# Nanobody design against a Halanaerobium ABC transporter related protein

Target, an ABC transporter related protein from Halanaerobium: MLEIKNLDFYYNRDKILNKINFQAKKGEFISLLGANGSGKTTFLKCIQGLLTPKEGKILIDGENIIQLSKKEIARKISVVPQENKNIFAYEVLDMVVMGINPWLSFTEHPSQADYQKAEKILEHLGVEELKSKNYNQISGGERQLVLIARALMQKTDILLLDEPNSHLDFKNVHLMMEIMRDLSYKNKTIITALHDPNLAYNYSDKVIILKKGKILAAGAVEKVMTAANLSSAYDFNIQKSKPDFSLKFKPAQTFKKKA

Starting nanobody (VHH): QVQLVESGGGSAQPGGSLRLSCAVSGSTISTGNGGWFRQAPGKQRELVARIYSSDVRTNYADSVKGRFTISRDNGWNTVYLQSNSLKPEDSAVYYCNVEVLDFADLDLYVYWGQGTQVTVSS

Structure prediction before any mutation:
């Protein structure tokens, strides 16, 4: 369980997050909405321990993250950042396998079995042919899929995604969201920053709407995602409309390992 | 639990066609590799056709190239085998399978259907 209590964060003198209070239960799919500059990325960076809040605390299963090492946090939280090029020219397969690094001792190297798992993830994301290519020389959408694969290799209980659908076409956005929902049904906690309110409406258990570093509204999707709240969050006059699509989703079944 | 239900089998005349369907339930993602295999009496099960997960690559046994087409629909998680220009040698029990990657534990699971009989008159 993730708990955020009275979280304040500043860049220098500028208050970016203001008295954030939030709780995520195991297995919840939570979408984070808000305009650019509302604090979404800063909020996610605080949760992952990259930014230290001035006030308040972040608890994972009752432990304050300030008391955890970076490696201990990485065993609890996986992150899919917004994609960009890497300084080093890694092969795609090596990038994916790096997801297990939090689980390796200082002298350990990934096993052949780890590489085989990474290859299977790439195959099921439809990009196995990229495995030997330079990460910096594939498309932005392809890099995003590789970052998702790396986060999946990490096998944590909490997954944070910062606008993971940017650069993805419709098919791959749907695939990614279905994978994340399946993980939530298997007791993983998902917190994803999204641009598209329709994705949040269709996939989430809860939504958090941020505006100017504060929670404007948070709770169950149908209660939070109103025309009034969305208009206020984006400073935009949202006209009444029917939902664009109703997608039917079957719950994922518990899978058994191959005998 | 993932379940596979084959349908579309039956009897055909030489030169005829059958469309086999394999409906996959119990998963919300259509990311697995799919395949059709067949087993004639007294013979080992053999690959007929395979469709790979999200890039829709295909592979066919030489004995069926140009006559059979494997495909997949979007959204209903169904794998099809369109079997044209049927020959008596195509008579067998046809089995579908799917591979499903569990993204939570990263294990690969392979599921098989119960089989559907295809009989082509001699």
């Amino acid at each position: 369980m993730l708990e955020i209590k009275n979280l304040d964060f500043y860049y220098n003198r500028d208050k970016i997050l203001n008295k954030i209070n939030f709780q995520a239960k195991k297995g919840e799919f939570i979408s984070l909405l808000g305009a650019n500059g509302s604090g979404k990325t800063t909020f996610l960076k605080c949760i992952q321990g990259l930014l230290t809040p001035k006030e308040g605390k972040i608890l994972i299963d009752g432990e304050n993250i300030i008391q955890l090492s970076k490696k201990e946090i990485a065993r609890k939280i996986s992150v899919v950042p917004q994609e960009n090029k890497n300084i080093f020219a890694y092969e795609v397969l090596d990038m994916v396998v790096m997801g297990i690094n939090p689980w390796l001792s200082f002298t350990e190297h990934p096993s052949q079995a780890d590489y085989q798992k990474a290859e299977k993830i790439l195959e099921h994301l439809g990009v196995e042919e990229l495995k030997s290519k330079n990460y910096n020389q594939i498309s932005g959408g392809e890099r995003q899929l590789v970052l998702i694969a790396r986060a999946l290799m990490q096998k944590t209980d909490i997954l944070l995604l910062d606008e993971p659908n940017s650069h993805l076409d419709f098919k791959n956005v749907h695939l990614m969201m279905e994978i994340m929902r399946d993980l939530s049904y298997k007791n993983k906690t998902i917190i994803t920053a999204l641009h598209d309110p329709n994705l949040a409406y269709n996939y989430s258990d809860k939504v958090i709407i941020l505006k100017k570093g504060k929670i404007l509204a948070a709770g169950a999707v149908e209660k939070v995602m109103t025309a009034a709240n969305l208009s206020s969050a984006y400073d935009f006059n949202i006209q009444k409309s029917k939902p664009d699509f109703s997608l039917k989703f079957k719950p994922a079944q518990t899978f058994k390992k191959k005998a | 639990q993932v379940q596979l239900v084959e349908s579309g089998g039956g009897s055909a005349q030489p030169g005829g066609s059958l469309r086999l369907s394999c409906a996959v339930s119990g998963s919300t993602i259509s990311t697995g590799n799919g395949g059709w295999f067949r087993q004639a009496p007294g013979k080992q099960r053999e690959l007929v056709a395979r469709i790979y997960s999200s890039d829709v690559r295909t592979n066919y046994a030489d004995s069926v190239k140009g006559r059979f087409t494997i495909s997949r629909d979007n959204g209903w998680n169904t794998v099809y085998l369109q079997s044209n220009s049927l020959k008596p040698e195509d008579s067998a029990v046809y089995y579908c399978n799917v591979e499903v990657l569990d993204f939570a534990d990263l294990d690969l699971y392979v599921y098989w259907g119960q089989g559907t009989q295809v009989t082509v008159s001699s």

The site is mostly helical, combining hydrophobic target residues (I121, L125, L152, M153, I179) with polar and charged ones (K120, E123, H124, K155, E178, K186). All three CDRs of the starting binder touch it. Numbering is sequential along each chain and follows no antibody scheme. Every structure and outcome here is computed, and none has been checked by experiment.

## 1. I29L and S30N

Predicted binding with I29L and S30N improves. In CDR1, the binder's I29 rests against target E178, while S30 has no lasting contact. The mutations swap these roles: L29 lets go, and N30 lies against E178 and hydrogen-bonds to it, a natural pairing of amide and carboxylate. Binder T31 and F103 also gain contacts with target I179 and L125, respectively, so the benefit may be spread out. Both mutations enter the current lead.

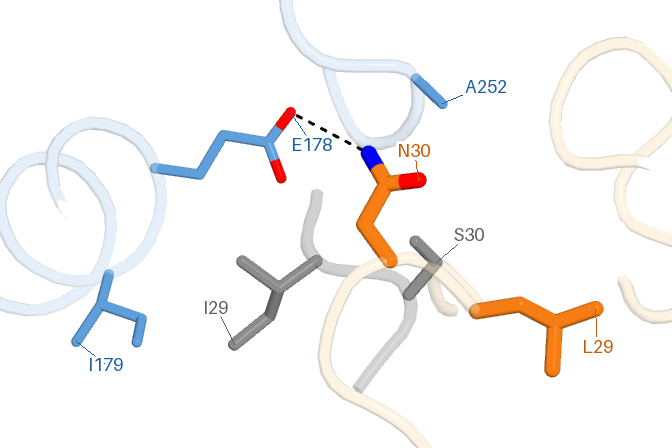
I29L and S30N near target E178, I179 and A252, with old side chains gray, new ones orange and target residues blue. In every panel, a dashed line is a polar contact in that particular model; the text follows the consensus of the predictions, so the two can differ.

## 2. A104Y, D105S and L106Y

Relative to the current lead, A104Y, D105S and L106Y seem to strongly disfavor complex formation. Before mutation, this CDR3 stretch sets A104 against target K186, hydrogen-bonds through the D105 backbone to target K155, and nestles L106 among target K117, I121, M153 and K155. The variant cannot be placed reliably. Two tyrosines may fit poorly where smaller aliphatic groups sat, though no single mutation can be blamed. The lead stays.

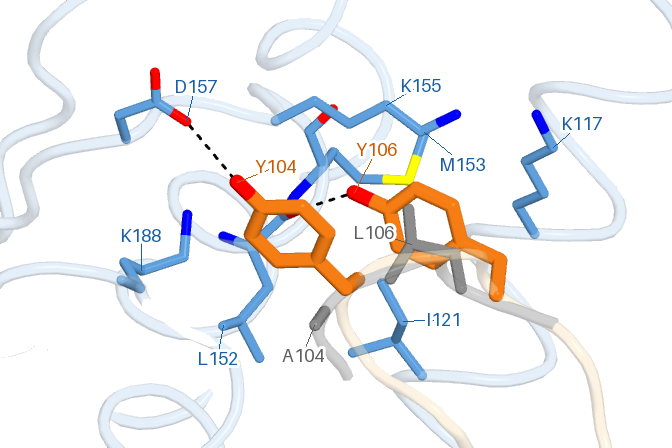
A104Y and L106Y with target residues including I121, M153, K155 and K188.

## 3. F103S and L106A

Modelled binding under F103S and L106A is severely impaired. The binder's F103 covers target L125, L152 and I179, and L106 covers the neighboring patch at I121 and M153. With both shortened, no dependable binding arrangement emerges, plausibly because so much hydrophobic contact is removed. Neither mutation is kept.

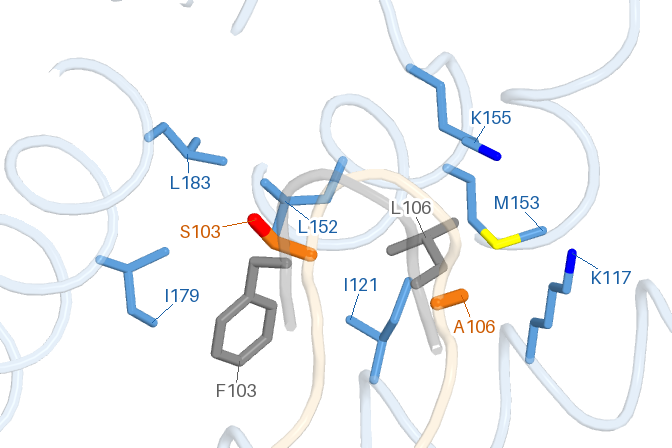
F103S and L106A overlaid on the earlier design's pose, with target I121, L152, M153 and I179.

## 4. G26S, F103I and A104T

Predicted binding with G26S, F103I and A104T worsens sharply. In the current lead, G26 only grazes target F255, whereas F103 sits in the hydrophobic patch and A104 meets target K186. The variant's position on the target is uncertain. Isoleucine is hydrophobic but lacks a broad, flat ring, which makes F103I a reasonable suspect among the three. The lead is unchanged.

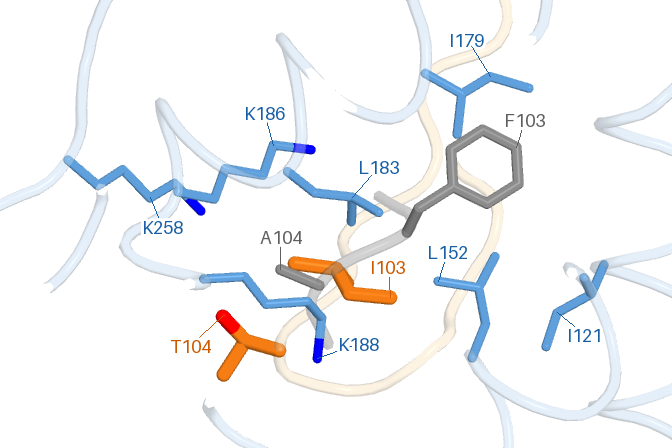
F103I and A104T near target L152, I179, L183 and K186.

## 5. D102E and L106W

D102E and L106W appear in the model to weigh heavily against complex formation. The binder's D102 forms a salt bridge with target K186, and glutamate keeps that charge on a longer arm. Tryptophan is much bulkier than the leucine lying against target I121 and M153. No trustworthy complex results, so the cause is open, but larger and smaller replacements for L106 have now both accompanied large setbacks. The pair is dropped.

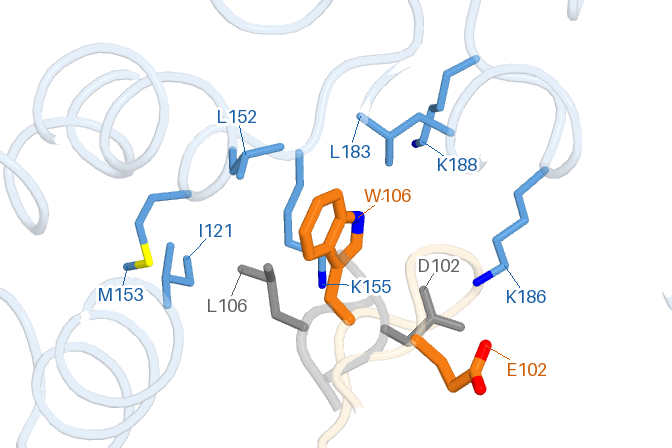
D102E and L106W overlaid on the earlier design's pose, with target I121, M153, K155 and K186.

## 6. N33I and Y52N

Computed binding under N33I and Y52N is improved. In CDR1, I33 replaces the hydrogen bonds from N33 to target E123 and H124 with nonpolar contact to both. In CDR2, Y52 leans on E123, whereas the smaller N52 only brushes target G126 and E128.

Binder R50 now forms a salt bridge with E123, though it also approaches the like-charged target K120. Removing the tyrosine may make room for that bridge. Binder R57 gains contact with E128, and N30 loses its hydrogen bond to E178. Both mutations are carried forward.

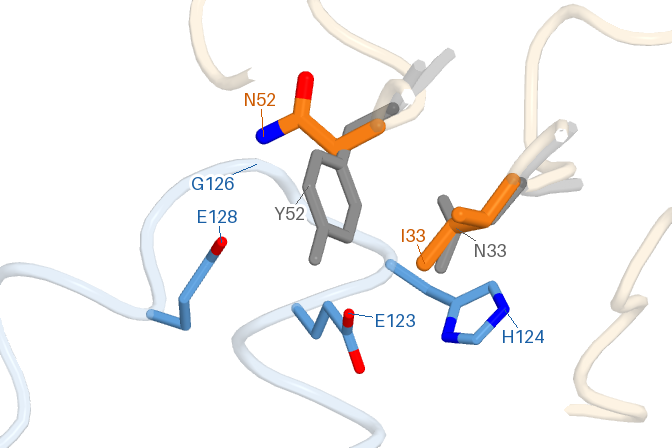
N33I and Y52N beside target E123, H124, G126 and E128.

## 7. R50K and A104S

Predicted binding with R50K and A104S holds. The binder's K50 keeps the salt bridge to target E123 without the close approach to target K120, and S104 meets target K186 as alanine does. The pose shifts, and binder E99 loses a backbone hydrogen bond to target H124. Either cation seems adequate at 50, and a small polar residue is tolerated at 104. The current lead stays.

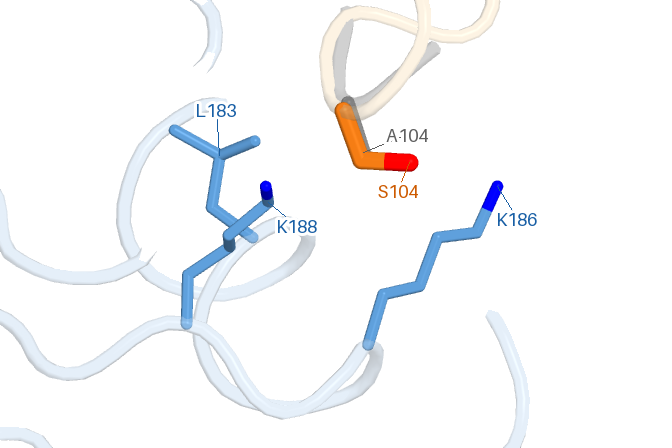
A104S near target L183, K186 and K188.

## 8. R50G and S53Q

Relative to the current lead, R50G and S53Q are predicted to strongly disfavor complex formation. Glycine cannot supply the binder's salt bridge to target E123, and glutamine replaces a serine that hydrogen-bonds to the target's H124 backbone. The variant has no reliable placement. Losing the charge is a plausible cause, but the two effects are not separated. Both mutations are discarded.

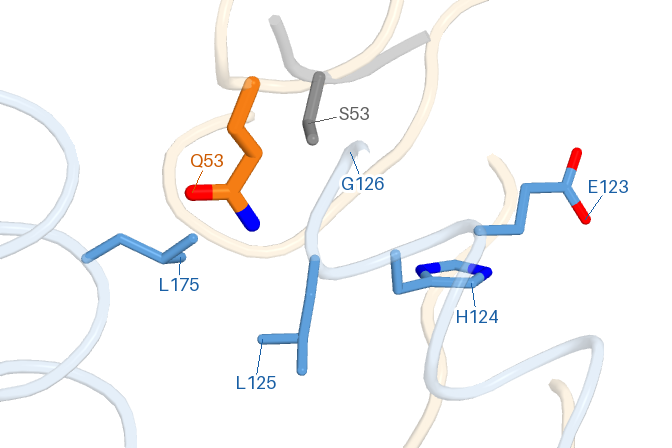
S53Q with target E123, H124, L125, G126 and L175.

## 9. F103Y and L108D

Modelled binding under F103Y and L108D is preserved. The binder's Y103 keeps a ring against target L152 and I179, trading H124 and L125 for L183. D108 retains leucine's contact with target K120, adds a salt bridge to it and hydrogen-bonds to target H124. However, the pose shifts, and binder R57 and E99 each lose an interaction, which may offset the new bonds. The lead is retained.

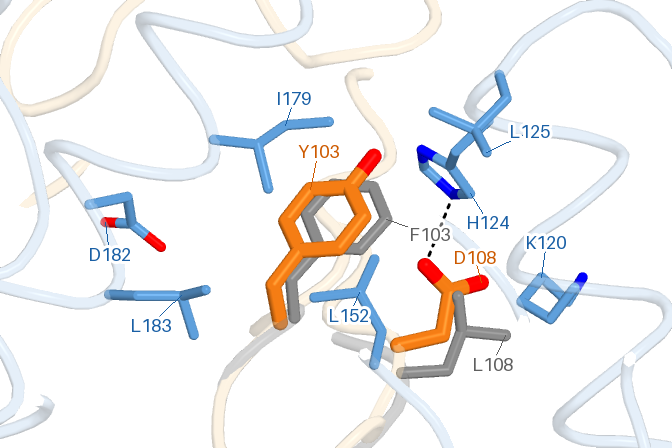
F103Y and L108D with target K120, H124, L152, I179 and L183.

## 10. N52P, S53Y and Y111S

Binding with N52P, S53Y and Y111S is expected to stay about level. Binder positions 52 and 111 make at most glancing contact before or after. Y53 gives up serine's hydrogen bond to the target's H124 backbone, so that bond appears dispensable here. CDR1 may compensate, as L29 meets target F255 and N30 bonds again to target E178. None of the three is adopted.

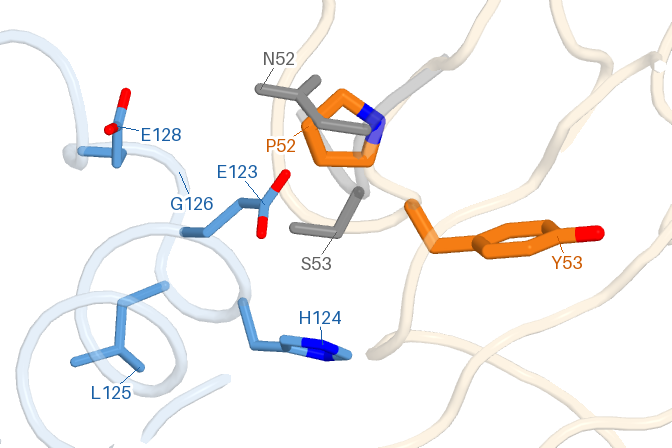
N52P and S53Y near target E123, H124, G126 and E128.

## 11. S54A, D105T and L108V

Relative to the current lead, S54A, D105T and L108V seem to favor complex formation in the model. The binder's A54 keeps the backbone hydrogen bond to target K171 and adds contact with target L125, a suitable neighbor for a methyl group. T105 keeps its backbone bond to target K155, and V108 still touches target K120.

Elsewhere, binder N52 bonds to the target's E123 backbone, D55 meets target G126, and E99 exchanges its backbone bond to target H124 for a side-chain one. Binder R57 leaves target E128, while D102 no longer sits near the like-charged target D182. The credit cannot be divided, and all three mutations join the lead.

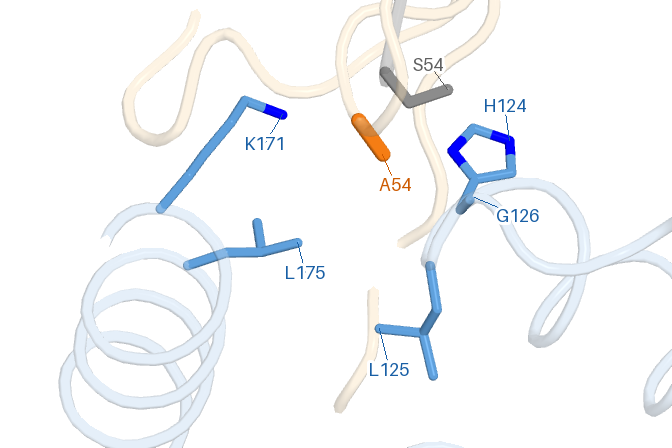
S54A with target H124, L125, G126, K171 and L175.

## 12. L29I and F103V

Predicted binding under L29I and F103V is greatly impaired. Binder position 29 has no persistent contact with either side chain. V103 loses the ring's contacts with target H124, L125 and L152, keeping I179 and meeting D182 and L183 instead. The pose shifts, and binder N52, A54 and S55's predecessor D55 all lose contacts in CDR2. This suggests that the ring helps seat the whole nanobody. The current lead stands.

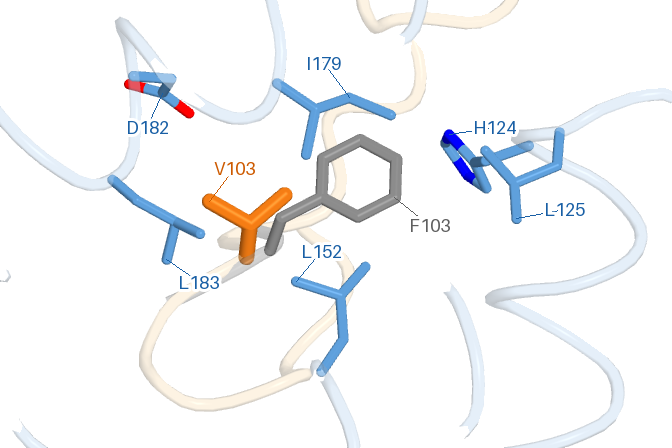
F103V among target H124, L125, L152, I179, D182 and L183.

## 13. D55S and V110N

Computed binding with D55S and V110N improves. The binder's D55 touches target G126 but brings a negative charge close to target E129. S55 keeps the contact without the charge. Position 110 has no regular target contact before or after, so relief of repulsion is the likelier explanation, although it is not tested alone. Both mutations are kept.

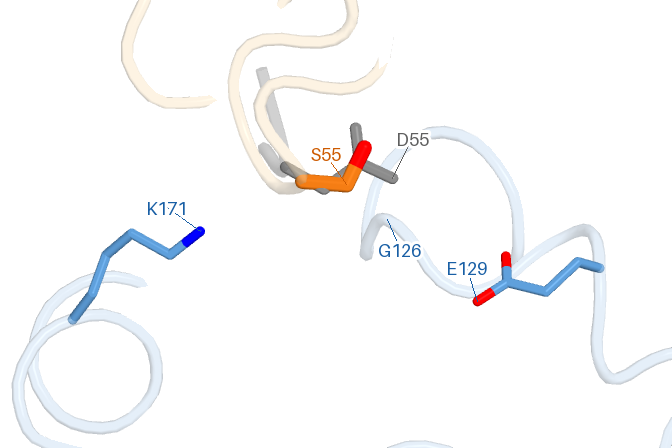
D55S near target G126, E129 and K171.

## 14. G32A and V100K

Relative to the current lead, G32A and V100K seem to leave predicted complex formation essentially unaffected. Both binder positions only skim target H124, before and after, so the added methyl group and charge apparently find no useful partner. Neither is adopted.

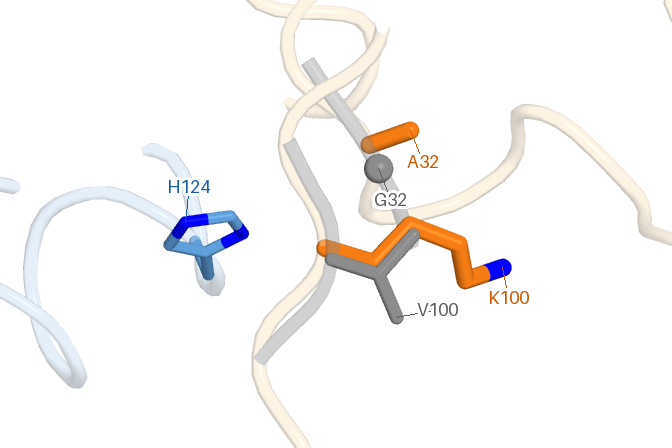
G32A and V100K beside target H124.

## The final design and what the target favors

The best design comes from trial 13 and carries I29L, S30N, N33I, Y52N, S54A, D55S, D105T, L108V and V110N. Its interface is modelled with confidence, and its predicted binding is far better than that of the start.

Final sequence: QVQLVESGGGSAQPGGSLRLSCAVSGSTLNTGIGGWFRQAPGKQRELVARINSASVRTNYADSVKGRFTISRDNGWNTVYLQSNSLKPEDSAVYYCNVEVLDFATLDVYNYWGQGTQVTVSS

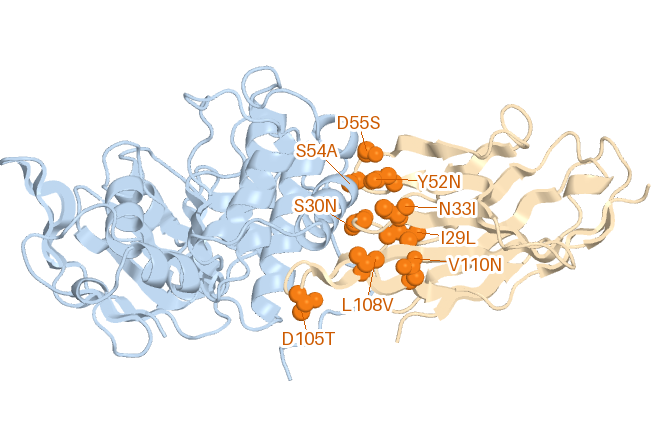
The final complex, with the target pale blue, the binder pale orange and side chains that differ from the start as orange spheres.

The predictions favor a hydrophobic CDR3 core: an aromatic ring at binder 103 over target L125, L152 and I179, and leucine at 106 against target I121 and M153, supported by binder L101. Around it lie salt bridges from binder E99 to target K120, D102 to K186, R57 to E129, and a cation at 50 to E123. The favored design also sets binder I33 against target E123 and H124, and uses small, uncharged residues at 54 and 55. Binder 54 and 105 hydrogen-bond through their backbones, which leaves some freedom in the side chain.

Most of this evidence comes from combined mutations. Within that limit, the predictions argue against losing the ring at binder 103, resizing L106, going beyond alanine or serine at 104, stripping the charge from 50, or placing an acid at 55 beside target E129.